Designing a minibinder for a Rap1a immunity protein domain

The target is a Rap1a immunity protein domain-containing protein from Rhodobacterales.

Target sequence: MTVYQLLGALGDTAERGDVGNYLRGIIRKELASETPAFCPQDGQGRVDATALRDFALAKAPATADQKDMAARAVIIGYLEREYPCR

Starting binder sequence: MSELDEIYEGSGRRLIFKDEGKEYILEVENTDPWLMYSEEEYKESLKSLVKNPELRNILKKAAESPDERVKNALKKIEDKFGVKIKVKKLN

Backbone model:
Amino acid sequence: MTVYQLLGALGDTAERGDVGNYLRGIIRKELASETPAFCPQDGQGRVDATALRDFALAKAPATADQKDMAARAVIIGYLEREYPCR
Amino acid sequence: MSELDEIYEGSGRRLIFKDEGKEYILEVENTDPWLMYSEEEYKESLKSLVKNPELRNILKKAAESPDERVKNALKKIEDKFGVKIKVKKLN
């Protein structure tokens, strides 16, 4: 999934379930790794959809950049900011 | 296919709609453990559901006489919109 696709899906009420599944898959895989990029406390992490969308737009403001950028990288970058490991 | 008479916004994540002289109350809960939307965005999802005649008809049947086909159809809507839906007939 690209950032372009992520931004479209976050704005579409009928795609919210699929975006949630995609996000949870990324989070689950990263938290199971030896050195997770983000560290929520006691399983109390949340992703505000508006904040994620704003973060993605800040990282990829031009449509060409959005189409060439992996959504996974932006999601992990957002979570690193919100839930830093010390 | 019925026509939607009226929509009223309720408190929180609730919506009341009238269709063919009958009233229904609709409420949603977020089921995603991570991804969350604002209350306004959840209400927008409710309005979108009710304005779609096919989805509205599924909601009405779920409130009146749910069978396995209606329950499965509602589950597909819930999965697509990322919510749990509660619907009741008021009259």

Every structure and outcome here is a computer model's prediction about the interface, and none is a laboratory measurement.

What happens when the starting binder receives M36→V, E41→Y and G82→T? The candidate is predicted to bind more weakly. Binder M36, in a loop, lies against target R46 and makes backbone hydrogen bonds with target V47 and A49. Binder E41 has a backbone hydrogen bond to target R16, while binder G82 only grazes target G17. The candidate has no reliable placement on the target, and no single mutation can be blamed.

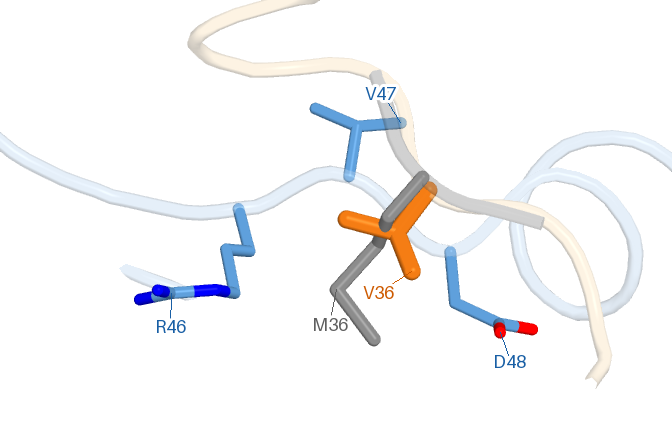
Binder M36→V near target R46, V47 and D48, with the old side chain gray, the new one orange and target residues blue. These views use one predicted model apiece and draw its polar contacts as dashes; some don't hold up in repeat predictions, and the text doesn't count them.

How does L35→I, in the same loop, fare on its own? It is predicted to be very harmful. The leucine rests on a hydrophobic patch formed by target V19, L23 and A49, and with isoleucine the binder cannot be placed with confidence. Isoleucine is equally large but branches nearer the backbone, which suggests that shape matters here as well as hydrophobicity.

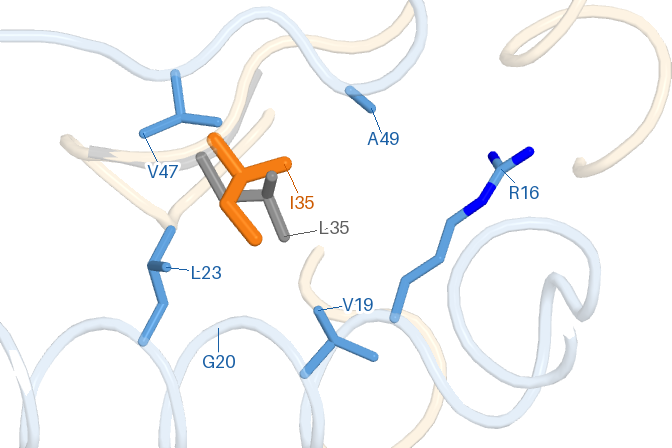
Binder L35→I near target V19, L23, V47 and A49.

What about L35→K with M36→Y? Predicted binding is greatly reduced, and no dependable binding arrangement emerges. Lysine puts a charge where leucine meets the target's hydrophobic patch, and tyrosine replaces the flexible methionine beside target R46 with a rigid ring. Either could contribute.

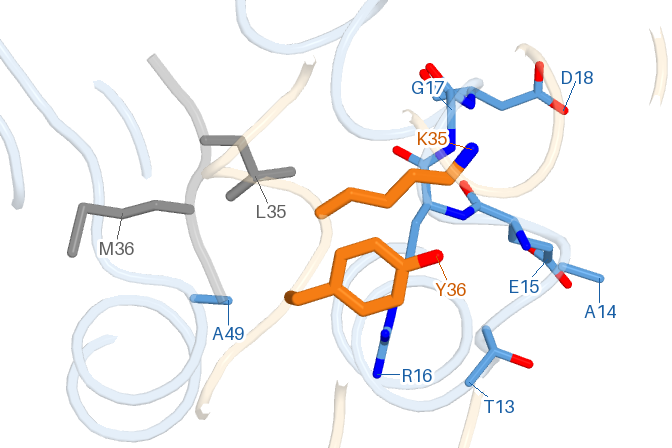
Binder L35→K and M36→Y laid onto the earlier design's pose, with target R16, G17 and A49 among the residues drawn.

What is the effect of Y37→L together with Y42→L? The pair is predicted to diminish binding sharply. Binder Y37, in the loop, lies against target R16 and A49, while Y42, in the first helix, brushes that same arginine. Aromatic rings offer arginine a flat surface that leucine lacks, a possible explanation, although the candidate's position is too uncertain to confirm it.

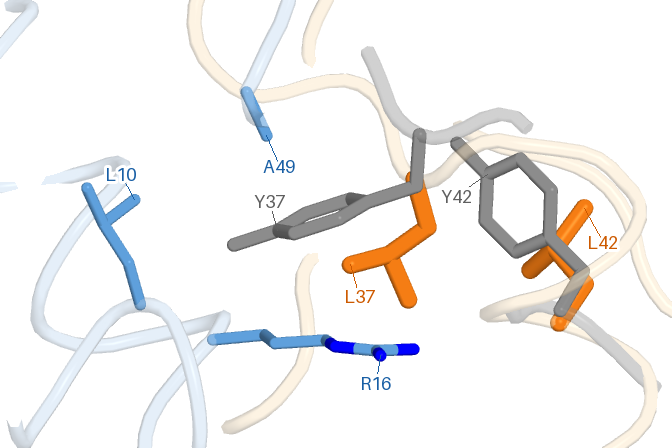
Binder Y37→L and Y42→L laid onto the earlier design's pose, near target L10, R16 and A49.

How does the binder respond to P33→S, L35→R and S48→A? It is predicted to bind much more weakly, with no convincing placement. Binder P33 leans on target R24 and probably stiffens the loop, whereas binder S48 hardly reaches target T13. Serine may loosen the loop, and arginine seems ill suited to the hydrophobic site of L35, but their effects cannot be separated.

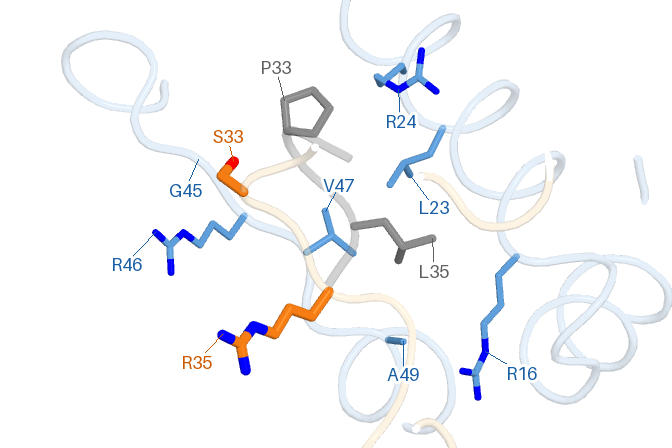
Binder L35→R and P33→S laid onto the earlier design's pose, near target L23, R24 and A49.

What comes of combining L35→M, K80→R and F81→H? The combination is predicted to be very harmful, and its contacts are uncertain. In the binder's third helix, K80 makes a backbone hydrogen bond with target G17, and F81 covers target T13 and A14. Histidine offers a smaller, more polar ring, and methionine lacks leucine's fork, so several fits may be disturbed at once.

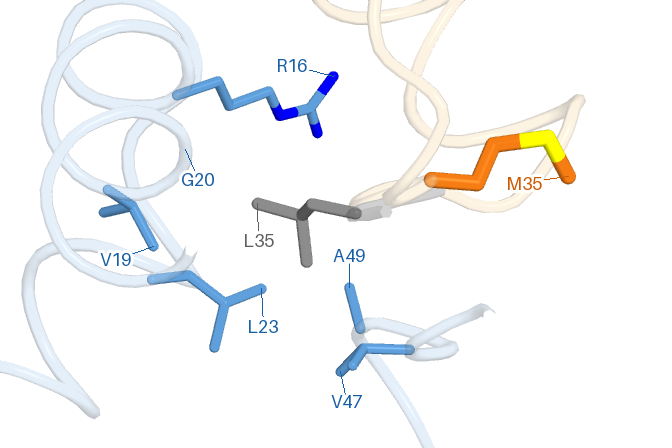
Binder L35→M laid onto the earlier design's pose, near target V19, L23 and A49.

Where do L35→Y and F81→T lead? Predicted binding is strongly reduced, and the complex is poorly defined. Tyrosine may be too bulky for leucine's place on target V19, L23 and A49, while threonine may be too small to cover target T13 and A14 as phenylalanine does.

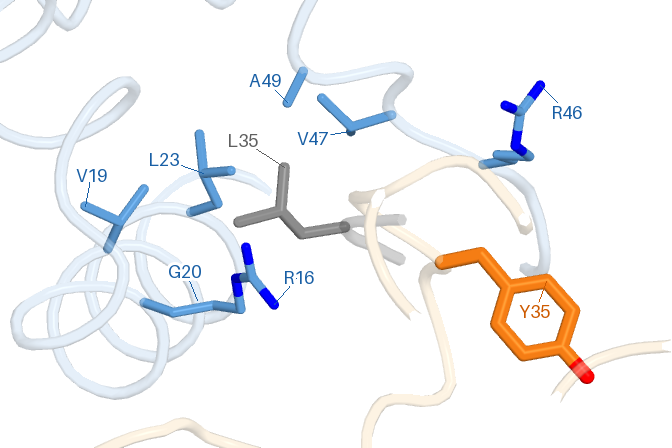
Binder L35→Y near target V19, L23, V47 and A49.

What do E41→S and S45→G do in the first helix? Together they are predicted to boost binding. Binder S41 keeps the backbone hydrogen bond to target R16 and adds a side-chain one. Binder G45 gives up the old serine's hydrogen bond to that arginine and only skims target T13, while binder Y37 gains contact with target L10. Smaller residues may let the helix settle around the arginine, though neither mutation is tested alone. This candidate becomes the current lead, and both mutations carry forward.

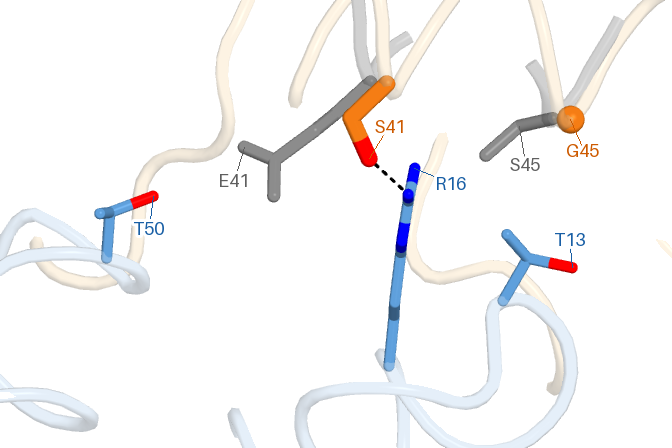
Binder E41→S and S45→G near target T13, R16 and T50.

How does the current lead take K80→H? The mutation is predicted to diminish binding severely. Binder K80 now makes backbone hydrogen bonds with both target R16 and G17, whereas the histidine candidate has no trustworthy placement. Histidine has the same backbone atoms, so those bonds do not directly explain the result.

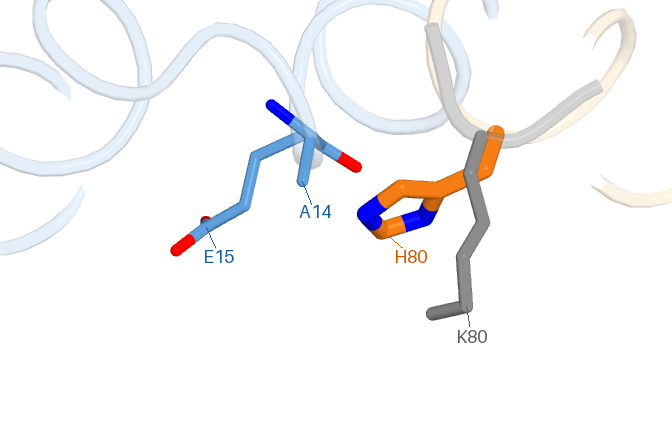
Binder K80→H laid onto the earlier design's pose, near target A14 and E15.

What is the result of L35→V, Y37→E and K80→R? The candidate is predicted to bind far more weakly, and where it sits is unclear. Valine shortens the side chain facing the target's hydrophobic patch, and glutamate removes the ring lying against target L10, R16 and A49. Arginine preserves the charge at binder position 80, but its own effect is unknown.

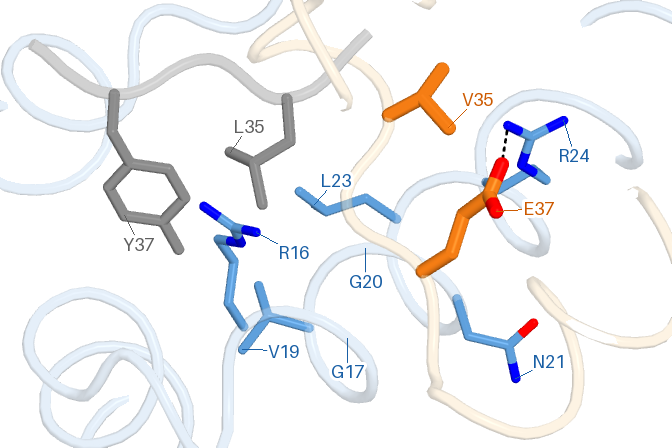
Binder L35→V and Y37→E with target R16, V19, L23 and R24.

What does the loop mutation D32→E do? It is predicted to be harmful. Aspartate both nestles against target R24 and forms a salt bridge with it. Glutamate keeps the salt bridge but rests on target G20 instead, and binder W34 loses contact with target Y83. The longer side chain may shift the loop even though the charges still match.

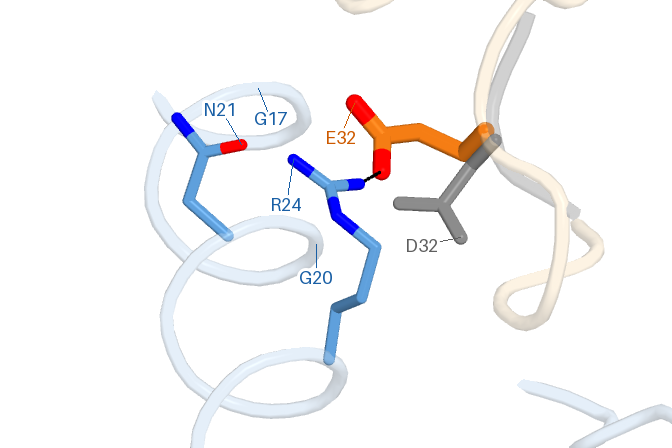
Binder D32→E near target G20, N21 and R24.

And W34→K? Predicted binding is drastically reduced. The tryptophan spreads across target I27, P40, the stretch from Q44 to V47, and Y83, and its backbone hydrogen bonds with target V47. With lysine, no credible arrangement is found. A thin, charged chain probably cannot replace such a broad ring system.

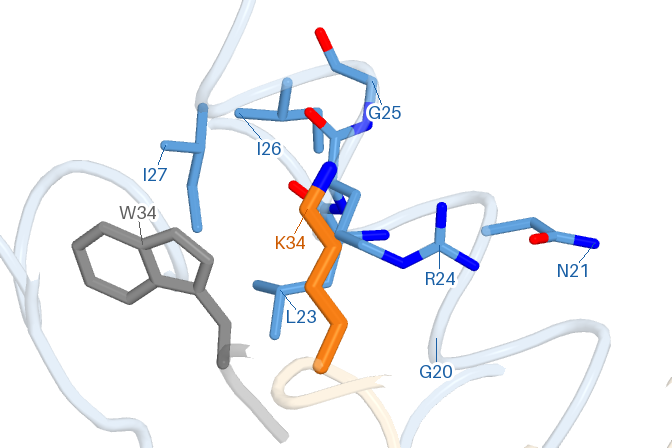
Binder W34→K laid onto the earlier design's pose, with target L23, R24 and I27.

How do P33→F, Y37→A and F81→Y perform as a set? They are predicted to be very harmful, leaving the binder's position unresolved. The set removes the proline beside target R24, strips away the ring beside target R16, and adds a hydroxyl to the ring over target T13 and A14. The blame cannot be divided among them.

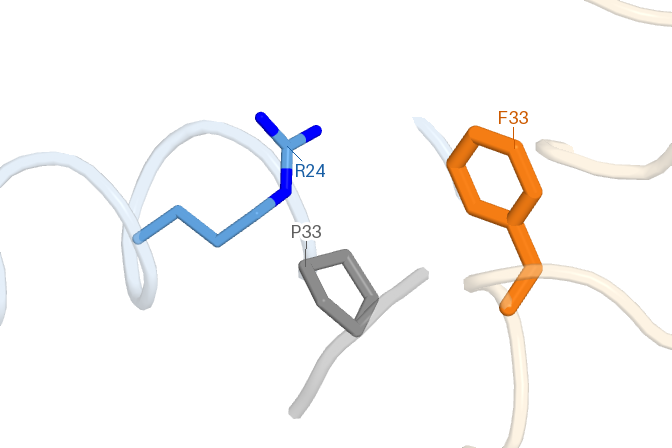
Binder P33→F laid onto the earlier design's pose, beside target R24.

What follows from E44→R in the first helix? Predicted binding is improved. The glutamate has no consistent contact with the target, while the arginine lightly reaches target G11 and T13. Its length or the charge reversal may help, but such faint contacts leave the reason open. The candidate becomes the current lead, so R44 carries forward.

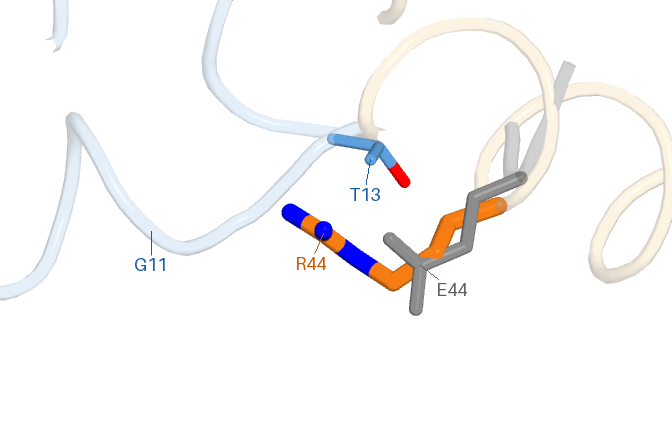
Binder E44→R near target G11 and T13.

What happens with M36→I, L49→M and K76→E? The candidate is predicted to bind more tightly. Binder I36 still lies against target R46 and keeps the backbone hydrogen bonds with target V47 and A49, although it drops methionine's contact with target D48. Binder positions 49 and 76 make no steady target contact before or after. The contacts do not explain the gain, and no one mutation can claim it. All three carry forward in what is now the current lead.

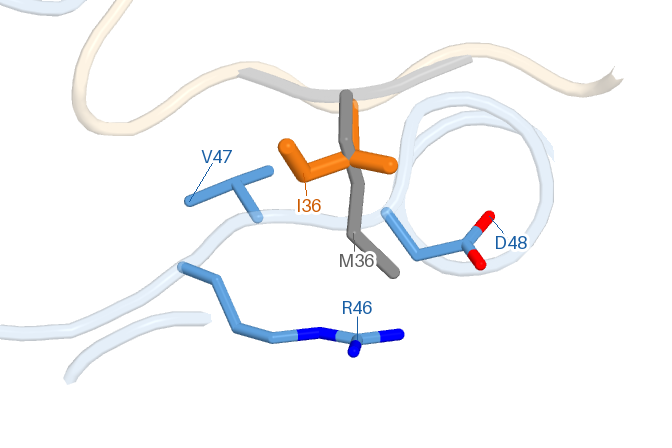
Binder M36→I near target R46, V47 and D48.

How does L35→K play out alongside G45→K? The pair is predicted to diminish binding greatly, and the binder adopts a different orientation. Binder L35 sits on target V19, L23, V47 and A49, whereas K35 merely grazes target G45 and R46. Binder K45 loses the glycine's light contact with target T13 and R16. This fits a patch that resists charge, although the second lysine may also matter.

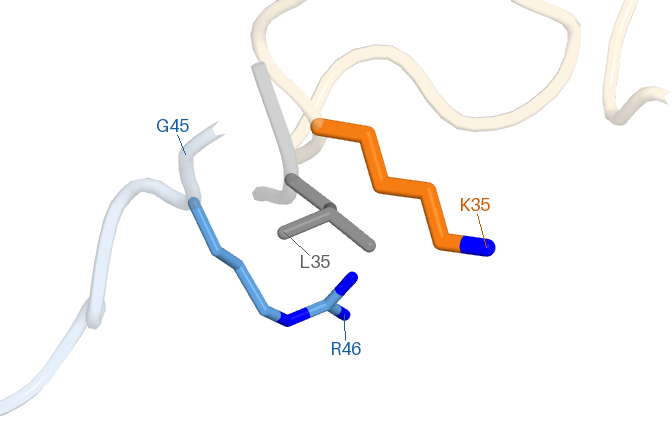
Binder L35→K near target G45 and R46, with the old binder laid onto the new pose.

What about V83→E, in the binder's fourth strand? It is predicted to be harmful. Valine only brushes target R16, while glutamate forms a salt bridge with it, so the contacts alone do not account for the result. Valine suits a strand better, and the cost of removing water from a charge may outweigh the new attraction.

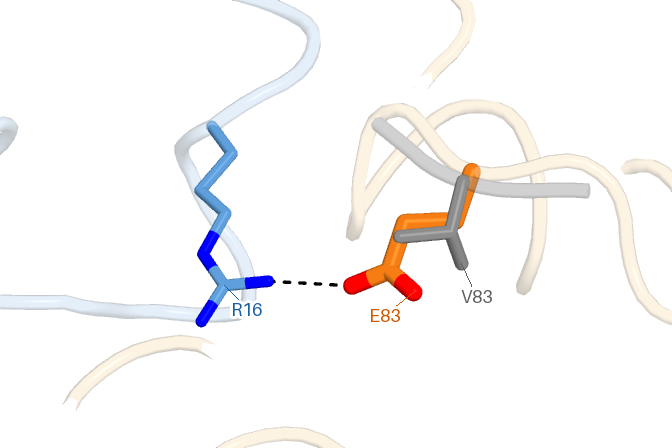
Binder V83→E beside target R16.

What do S41→T and R44→I bring? The candidate is predicted to bind much more weakly. Threonine keeps the backbone hydrogen bond to target R16 but loses serine's side-chain bond, and binder F81 also loses a backbone hydrogen bond to that arginine. Binder R44 by now rests on target T13, as does its isoleucine replacement. The weakened network around target R16 is a plausible cause, but neither mutation is isolated.

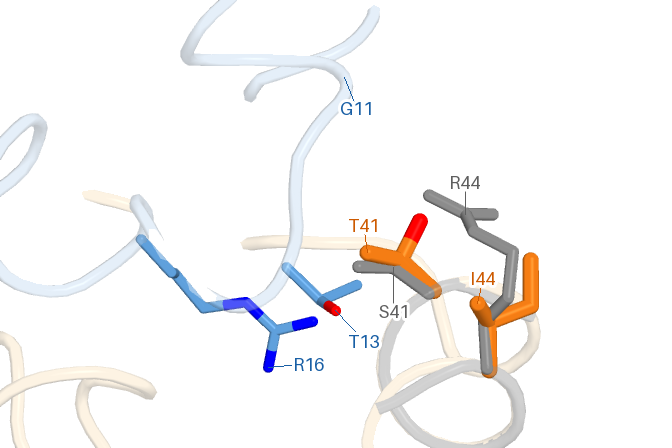
Binder S41→T and R44→I near target G11, T13 and R16.

How do I36→H and G45→Q turn out? Predicted binding is reduced. Both new residues keep the contacts of those they replace, and binder W34 and L35 gain contacts with target L79 and L10, respectively. However, target R16 loses its backbone hydrogen bonds with binder S41 and F81 and its packing against binder Y42. Those losses appear to outweigh the gains.

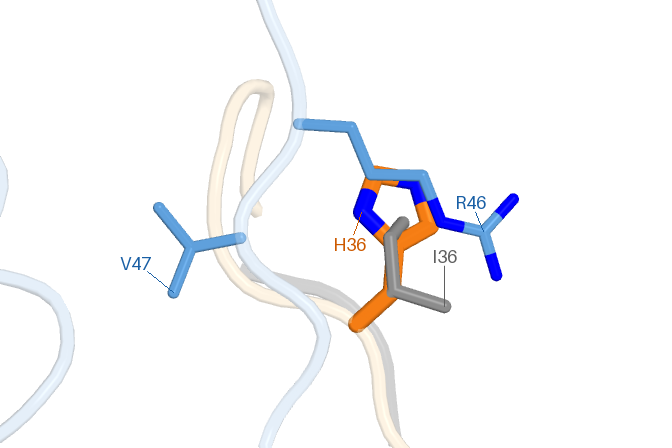
Binder I36→H near target R46 and V47.

The best design overall carries M36→I, E41→S, E44→R, S45→G, L49→M and K76→E. It is predicted to bind far more tightly than the starting binder, and its interface is modelled with confidence.

Final binder sequence: MSELDEIYEGSGRRLIFKDEGKEYILEVENTDPWLIYSEESYKRGLKSMVKNPELRNILKKAAESPDERVKNALKEIEDKFGVKIKVKKLN

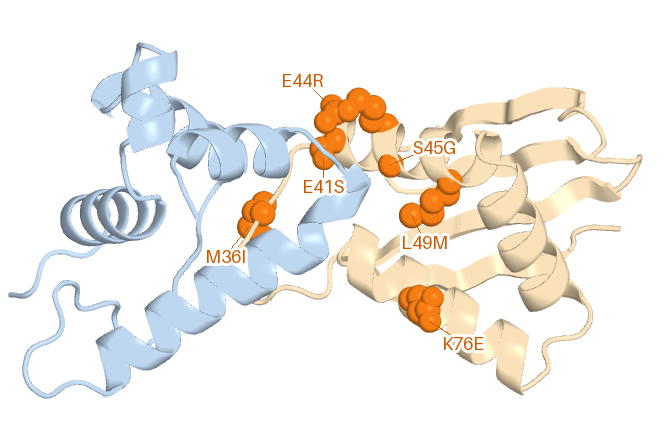
The final complex, with the target pale blue, the binder pale orange and the side chains that differ from the start as orange spheres.

For this target, the predictions favor a closely fitted binder loop at positions 32 to 37. They favor the short acid D32 and the neighboring P33 against target R24, the broad W34 across target I27, P40 and Q44 to V47, and L35 on target V19, L23, V47 and A49. Every candidate that replaces this leucine fares far worse, though only isoleucine is tested alone. Binder position 36 supplies backbone hydrogen bonds to target V47 and A49 and accommodates methionine or isoleucine.

The other focus is target R16. Here the predictions favor binder Y37 and Y42 for packing, the small hydrogen-bonding S41 paired with G45, and K80 and F81 for backbone hydrogen bonds. Nearby, binder F81 covers target T13 and A14, and the long, basic R44 reaches target T13. Several of these preferences rest on combined mutations and remain tentative.

The predictions argue against charge at binder positions 34 and 35, against assuming that similar side chains are interchangeable, and against trading the network around target R16 for contacts elsewhere. Even an added salt bridge need not improve predicted binding.